# Minibinder design against a Fis family transcriptional regulator

The target was a Fis family transcriptional regulator from the Burkholderia cepacia complex.

Target sequence: MDPIRARALSLEHHLALVALRTGQPSVDIIARLFNAIGAARFLHEAAHGQETPEQSRFEQAWRVLLECSNRMREGRPAAMNEADLVDLQKLVLLHDEQMATTPVHQLLAARHRLGHWLDQVAQFDWPSDDPATPIERCR

Starting minibinder sequence: QLKGIKIKKILSLKAYKSPDGRYVIKFRFIDEDDEEWVLRLRAKTKKALDKAWLIILIMINYFADSDDDDDSALSALILLSKLFRAAA

The predicted pose of the binder on its target:
Amino acid sequence: MDPIRARALSLEHHLALVALRTGQPSVDIIARLFNAIGAARFLHEAAHGQETPEQSRFEQAWRVLLECSNRMREGRPAAMNEADLVDLQKLVLLHDEQMATTPVHQLLAARHRLGHWLDQVAQFDWPSDDPATPIERCR
Amino acid sequence: QLKGIKIKKILSLKAYKSPDGRYVIKFRFIDEDDEEWVLRLRAKTKKALDKAWLIILIMINYFADSDDDDDSALSALILLSKLFRAAA
């Protein structure tokens, strides 16, 4: 990856961790970390396989971020305990190293896997009793 | 049609229960052309709401950081269109 872009992404990820630590993240902040952890997971799996100790850490990190976003959705406090923040920071640092050392085509492949994972999540039945939802441009 | 839309800035992402008992997600954002979008999804069940929330959560950053030749970004647009159904 271009070193300038890699450093910019790293800064965004670490600023997102600061926002989580101060207890007032936005949905964008959680989404940024969720996607960074997903890319890190798939890059790790490509390099080391799926049966590594880190696999459970990636899965737990995703679960923690999703729970945080669900609390925000319900108007509840989005605070995250310190142990979870430390674990997230370790994975963000791992991803910093991946971005610095991984060829661009492998980074793109990991993003494709994240997109395919999203397709699999969305293949479940969307309830047929949900009406079409309007999409509007505001003027 | 949502093809080619890139999220520049999120204005709000909220969920609430409407008077008819449905779960509603309202997602407002500004695209790269500075046009504002409002997406409303109504779900009868909490399970459908949870699934839609997860999909939107992933798409927010995916759109913001994607390039134009990413097939995964196109797949997310198709999924979003199916979820919302209203403007595709």

All structures and shifts in binding described here came from computer predictions, not from measurements.

## The binder's third strand and first helix

We began with p.Arg40Val in the binder's third strand, and predicted affinity was essentially unchanged. Arginine had made a salt bridge with target Glu136 and a backbone hydrogen bond to target Thr133, whereas valine only grazed Thr133. Those polar contacts were apparently dispensable, and the starting sequence remained our reference.

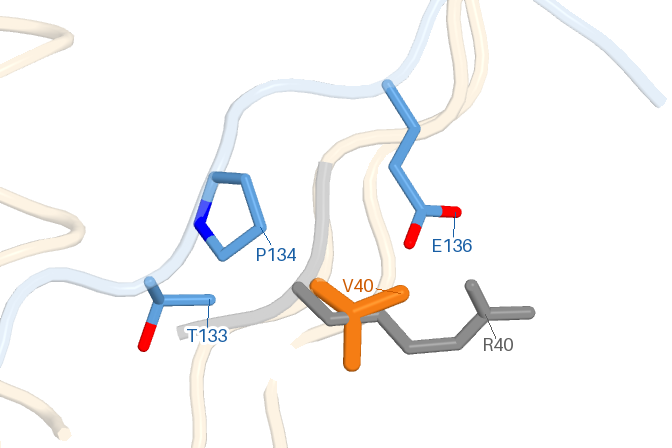
The p.Arg40Val change near target Thr133, Pro134 and Glu136, with the old side chain gray, the new one orange and target residues blue. Only one of the repeated predictions is pictured each time, with dashes for its possible hydrogen bonds; a bond that most other predictions lack is treated as absent in the text.

The second design combined p.Ile5Leu with p.Asn61Asp, and predicted affinity increased. Neither residue at loop position 5 made steady contact with the target. In the first helix, Asp61 kept asparagine's packing against target Ala31, Arg32 and Asn35 and added a salt bridge to target Arg111. A negative charge plausibly suited these arginines, although the pairing left the credit uncertain. Both changes entered the reference.

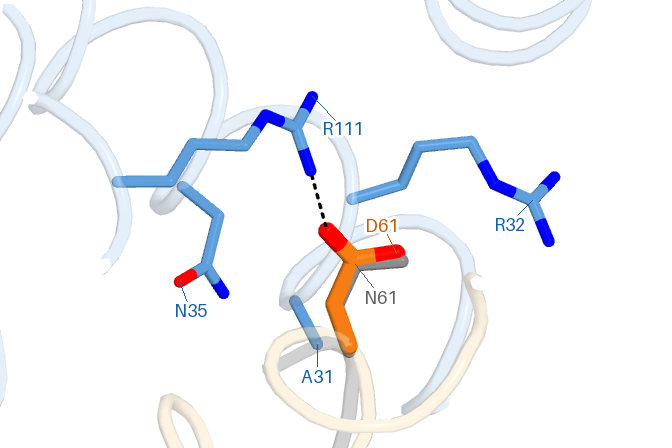
The p.Asn61Asp change beside target Ala31, Arg32, Asn35 and Arg111.

Next came p.Asp61Gln, which was predicted to weaken binding. Glutamine rested on the same three target residues, but its neutral amide could not keep the salt bridge to Arg111. That suggested the charge had been useful.

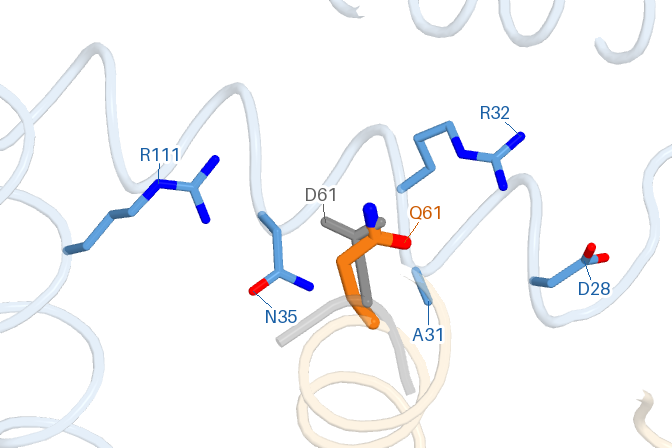
The p.Asp61Gln change among target Asp28, Ala31, Arg32, Asn35 and Arg111.

At the binder's C-terminus, p.Ala86Ile and p.Ala88Phe together had a neutral predicted effect. Ala86 had lain against target Trp126, and Ala88 had brushed target Asp130. Neither larger side chain found a lasting partner, so the added hydrophobic surface seemed to go unused. The reference stayed as it was.

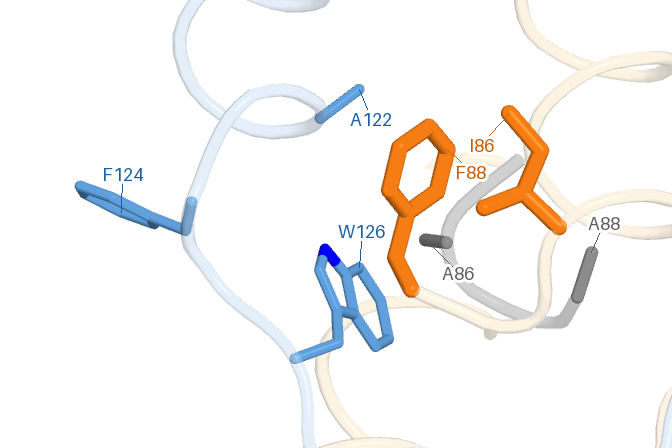
The p.Ala86Ile and p.Ala88Phe changes near target Ala122, Phe124 and Trp126, with the old binder overlaid on the new pose.

With p.Asp61Leu, predicted affinity was lower than in the reference. Leucine also preserved the packing on target Ala31, Arg32 and Asn35 while giving up the salt bridge. A polar and a hydrophobic replacement had now both fallen short, which pointed to the carboxylate as their shared loss.

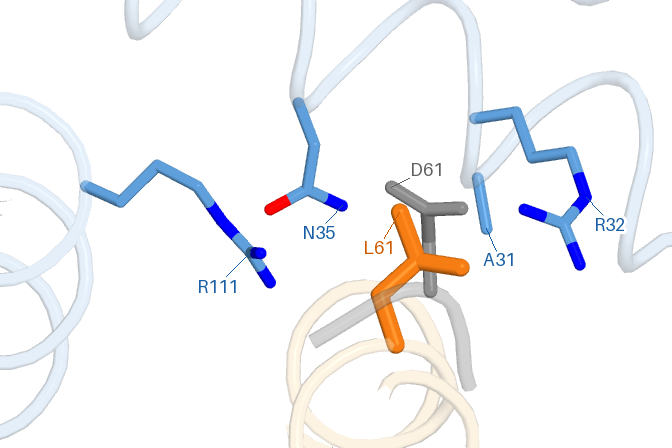
The p.Asp61Leu change beside target Ala31, Arg32, Asn35 and Arg111.

For p.Glu36Ala with p.Leu57Phe, the predicted effect was negative. Ala36 retained the third strand's backbone hydrogen bond to target Cys138, a bond that needs no particular side chain. In the helix, Phe57 kept leucine's contacts with target Ile30, Ala31, Phe34 and Ser69 and also reached Val27 and Leu66. However, binder Leu54 lost touch with target Phe34 and Trp117. The ring may have crowded its neighbor, though either change could have been responsible.

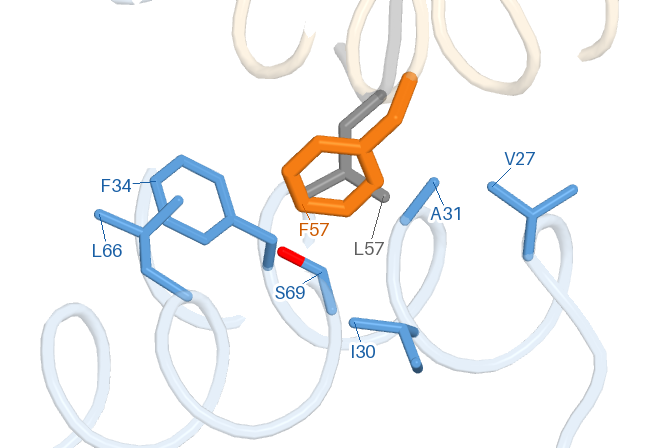
The p.Leu57Phe change among target Val27, Ile30, Ala31, Phe34, Leu66 and Ser69.

## The N-terminal loop and the helical face

The single change p.Ile7Phe, in the binder's N-terminal loop, was predicted to strengthen binding greatly. Neither side chain touched the target consistently, so direct contacts did not explain the result. Elsewhere, binder Arg22 gained a salt bridge with target Asp130 and binder Ile55 met target Val121, while binder Lys6 came close to the similarly charged target Arg111. Perhaps the ring altered the binder's own packing and thereby its fit. This design became the reference.

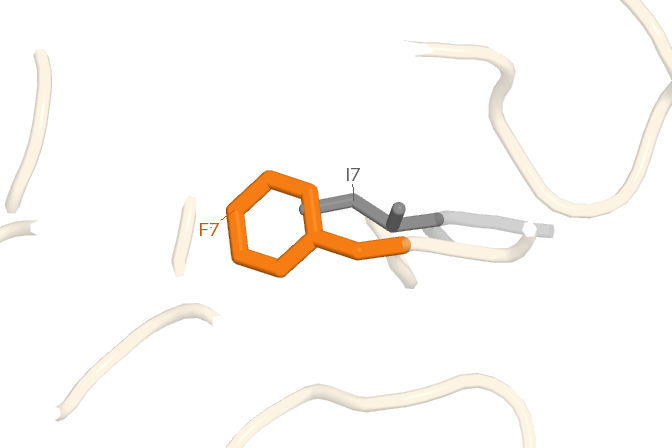
The p.Ile7Phe change, with no target residue near enough to be drawn.

When we paired p.Glu36Asp with p.Ile55Phe, predicted affinity decreased sharply. Asp36 held the same backbone link to target Cys138. Phe55 extended isoleucine's contacts with target Val121 and Ala122 to include Leu118 and Trp126, but salt bridges from binder Arg22 to target Asp130 and from binder Asp68 to target Arg5 disappeared. The added bulk may have disturbed the fit, although the two changes were not separated.

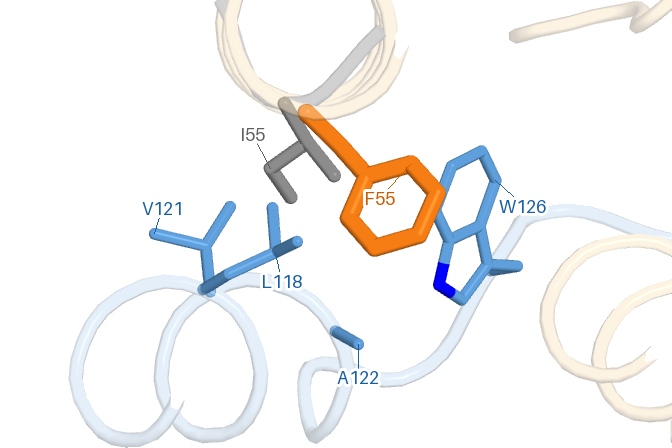
The p.Ile55Phe change against target Leu118, Val121, Ala122 and Trp126.

A design carrying p.Lys3Val and p.Tyr62Met had much lower predicted affinity. Position 3 had no stable contact before or after. Tyr62, in the first helix, had lain across target Arg111, Leu114, Gly115 and Leu118, with hydrogen bonds to Arg111 that involved the target's backbone. Methionine made only glancing contacts and lost those bonds, making it the likelier cause.

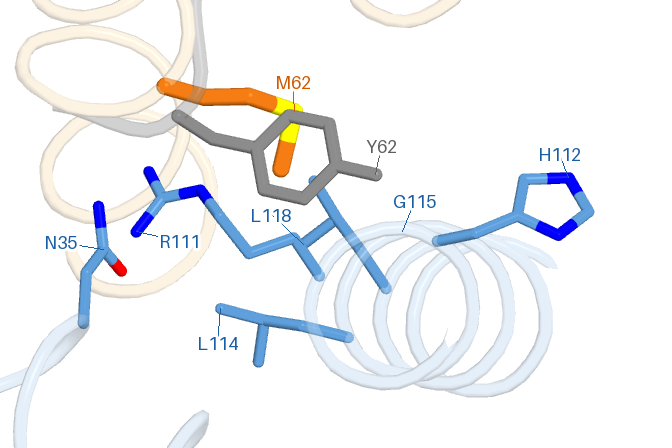
The p.Tyr62Met change near target Asn35, Arg111, Leu114, Gly115 and Leu118.

Combining p.Lys3Val with p.Leu54Pro gave a strongly negative predicted effect. Val3 again found no partner. Leu54 had nestled against the target's hydrophobic Phe34, Leu66 and Trp117, of which proline reached only Leu66. Proline also lacks the backbone NH used in helical hydrogen bonding, so distortion of the helix may have compounded the lost packing. Its share of the decrease was not isolated.

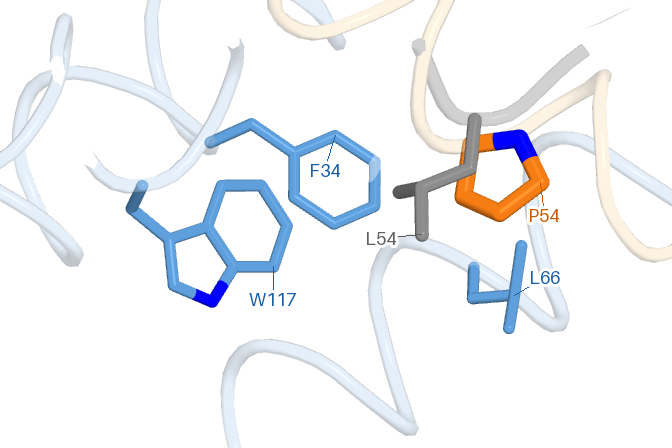
The p.Leu54Pro change facing target Phe34, Leu66 and Trp117.

We then made p.Tyr62Met together with p.Asp65Gln, and predicted affinity fell steeply. Methionine again replaced tyrosine's packing and hydrogen bonds with faint contacts. In the following loop, Asp65 had lacked a steady partner, and glutamine merely skimmed target Leu9, Glu12 and Arg111, evidently too little to compensate.

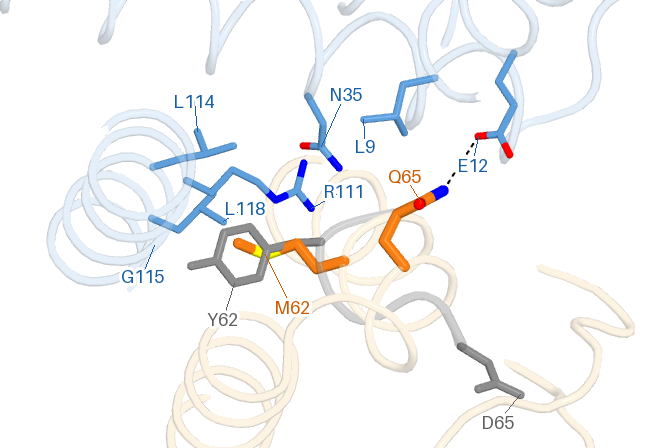
The p.Tyr62Met and p.Asp65Gln changes near target Leu9, Glu12, Arg111, Leu114, Gly115 and Leu118.

On its own, p.Tyr62Met was predicted to weaken binding substantially. The hydrogen bonds to target Arg111 vanished, and methionine just brushed target Asn35, Gly115 and Leu118. This change was therefore sufficient for a large loss. Tyrosine offers a broad, rigid ring and a hydroxyl, and a flexible thioether probably could replace neither.

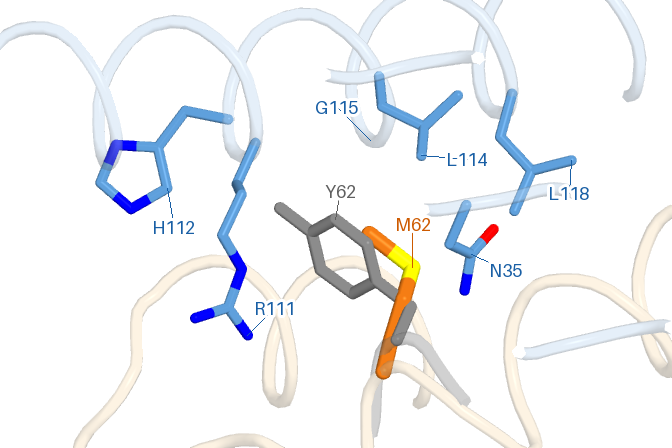
The p.Tyr62Met change alone, near target Asn35, Arg111, Leu114, Gly115 and Leu118.

With p.Lys3Val and p.Met59Lys, predicted affinity was far below the reference. Position 3 still made no steady contact. Met59, in the first helix, had made none either, whereas lysine leaned on target Leu118 and formed a salt bridge with target Asp119. Meanwhile, binder Trp53 lost its hydrogen bond to target Ser69, and binder Ile55 left target Val121.

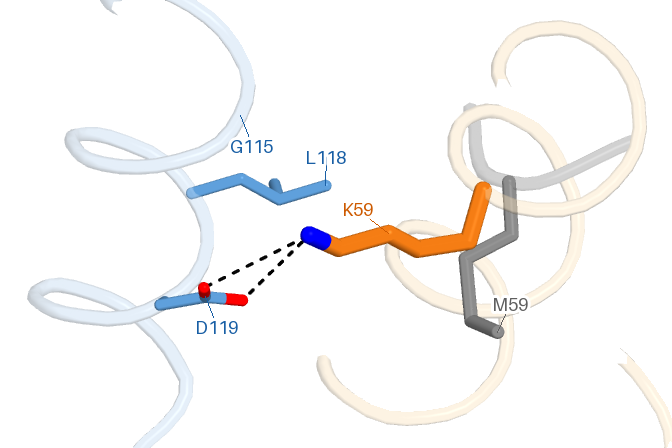
The p.Met59Lys change near target Gly115, Leu118 and Asp119.

Taken alone, p.Met59Lys also had a large negative predicted effect. Lysine again paired with target Asp119, this time resting on Gly115, and the binder shifted position. Binder Ile55 and Ile58 lost their respective contacts with target Val121 and Trp117. In both lysine designs, the new salt bridge came with lost packing nearby, suggesting that a charge here unsettled the helix or its seating.

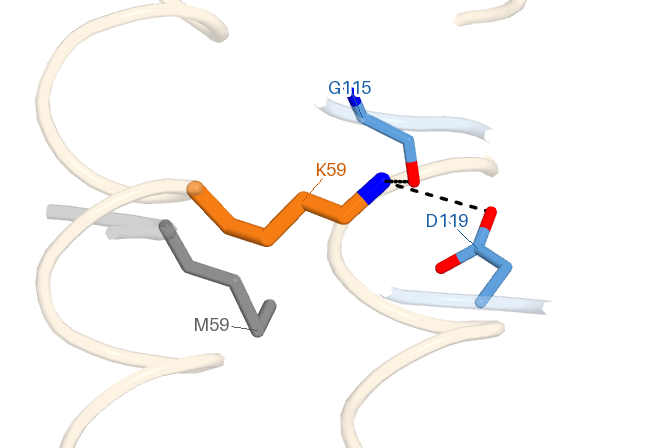
The p.Met59Lys change alone, beside target Gly115 and Asp119.

The pair p.Glu35Asp and p.Ile58Glu lowered predicted affinity greatly. No reliable bound arrangement emerged, so the new contacts could not be read. Glu35, in the third strand, had only grazed target Arg137 and Arg139. Ile58 had packed against target Phe34, Trp117 and Leu118, and the cost of burying a carboxylate there seemed the more probable explanation.

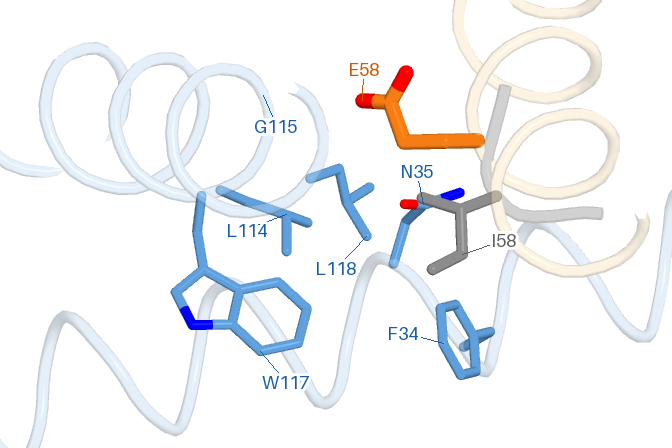
The p.Ile58Glu change with target Phe34, Asn35, Trp117 and Leu118.

For p.Glu35Lys with p.Leu57Pro, predicted affinity decreased markedly. Lys35 placed a positive charge near target Arg137. Pro57 exchanged leucine's contacts with target Ile30, Ala31 and Ser69 for Val27 alone, and the binder moved on the target. Charge repulsion and a distorted helix could each have contributed.

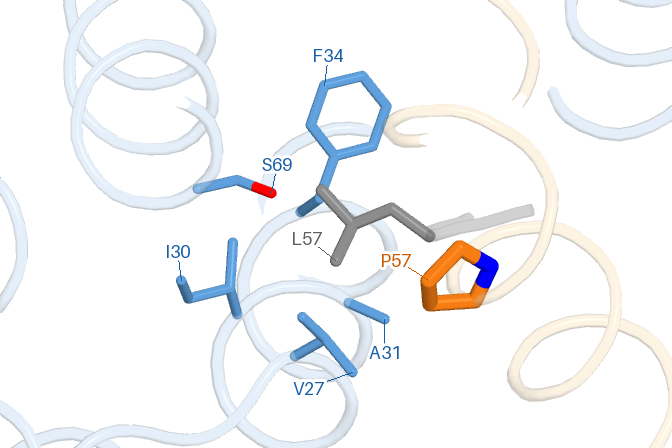
The p.Leu57Pro change near target Val27, Ile30, Ala31, Phe34 and Ser69.

Together, p.Asp61Asn and p.Tyr62Met were predicted to weaken binding severely. In this reference, Asp61 had formed its salt bridge with target Arg32, and asparagine traded that for a hydrogen bond to target Asn35. Met62 once more made only slight contact. Since p.Tyr62Met alone had caused a large decrease, this design said little about asparagine.

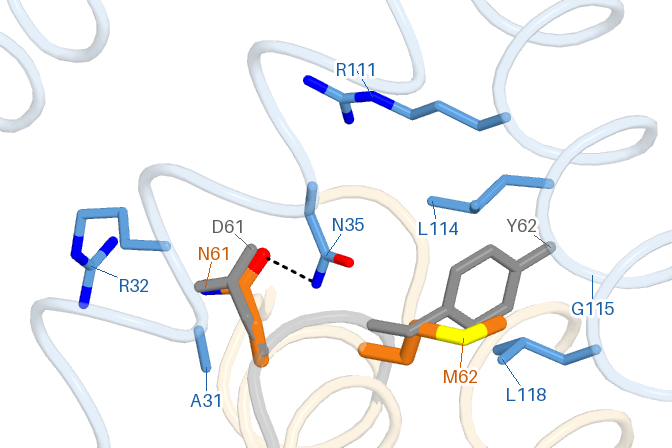
The p.Asp61Asn and p.Tyr62Met changes near target Arg32, Asn35, Arg111, Leu114, Gly115 and Leu118.

## The surface around target Arg73 and Asp130

Introducing p.Asp50His and p.Ala86Ser made predicted affinity much lower. Asp50, early in the first helix, had formed a salt bridge with target Arg73. Histidine still touched and hydrogen-bonded to that arginine but offered no negative charge. Ala86 had barely reached target Ala132, and serine had no lasting contact. The lost ion pair was the more plausible cause, though it was not tested separately.

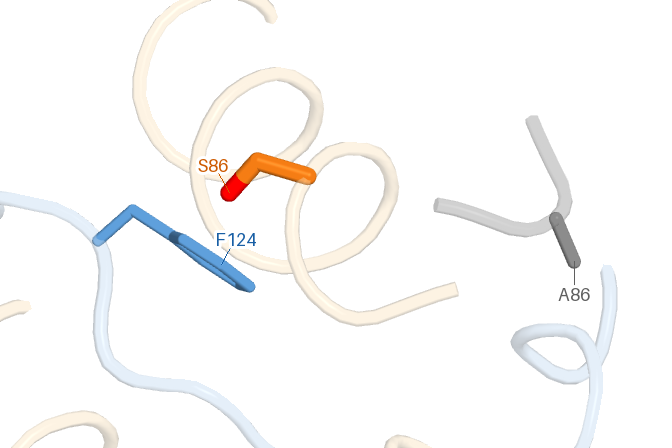
The p.Ala86Ser change near target Phe124, with the old binder overlaid on the new pose.

With p.Arg22Tyr and p.Leu49Tyr, predicted affinity stayed about level. In the second strand, Tyr22 gave up arginine's packing and salt bridge with target Asp130. In the first helix, Tyr49 lay against target Arg73 much as leucine had. Unless the changes offset each other, both positions appeared tolerant, and neither change was kept.

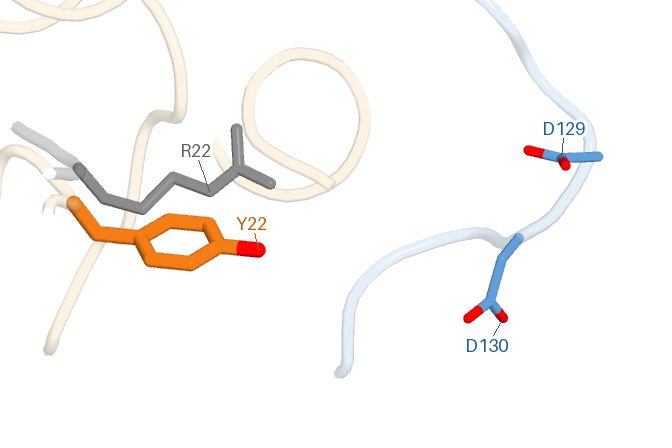
The p.Arg22Tyr change near target Asp129 and Asp130.

## What the target wanted from a binder

The best design overall was the seventh, carrying p.Ile5Leu, p.Ile7Phe and p.Asn61Asp. Its predicted affinity was far higher than that of the starting binder, and its interface was modelled with confidence.

Final sequence: QLKGLKFKKILSLKAYKSPDGRYVIKFRFIDEDDEEWVLRLRAKTKKALDKAWLIILIMIDYFADSDDDDDSALSALILLSKLFRAAA

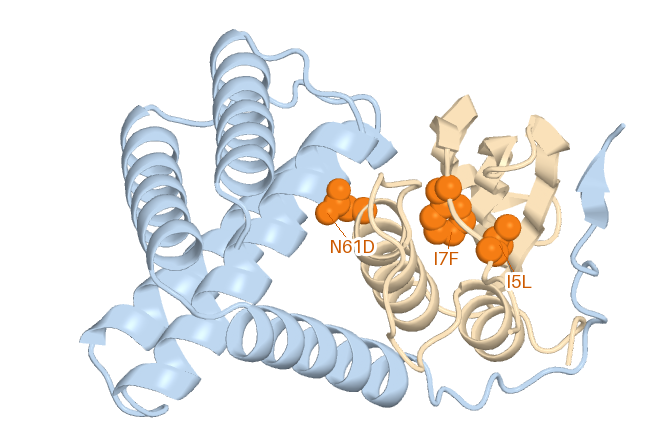
The whole final complex, with the target pale blue, the binder pale orange and side chains that differ from the start as orange spheres.

The predictions favored an intact first helix presenting aliphatic side chains to the target's helices. Binder Leu54 and Ile58 covered target Phe34 and Trp117, Ile55 met Val121 and Ala122, and Leu57 met Ile30 and Ala31. Designs with proline at 54 or 57, phenylalanine at 55 or 57, or glutamate at 58 all had lower predicted affinity, although each carried a second change. Single changes gave firmer support for tyrosine over methionine at 62, beside target Arg111 and Leu118, and for methionine over lysine at 59.

Around that hydrophobic center, the predictions favored acidic side chains facing target arginines: Asp61 near Arg32 and Arg111 and, less certainly, Asp50 at Arg73. Binder Glu36 and Val38 paired through their backbones with target Cys138 and Glu136, while positions 22, 40 and 49 appeared more forgiving, and larger hydrophobic residues at the C-terminus brought no predicted gain.

The predictions also strongly favored phenylalanine at binder position 7, despite its lack of steady target contact. What they discouraged was gaining a salt bridge or a bulkier contact at the expense of the helix's existing packing.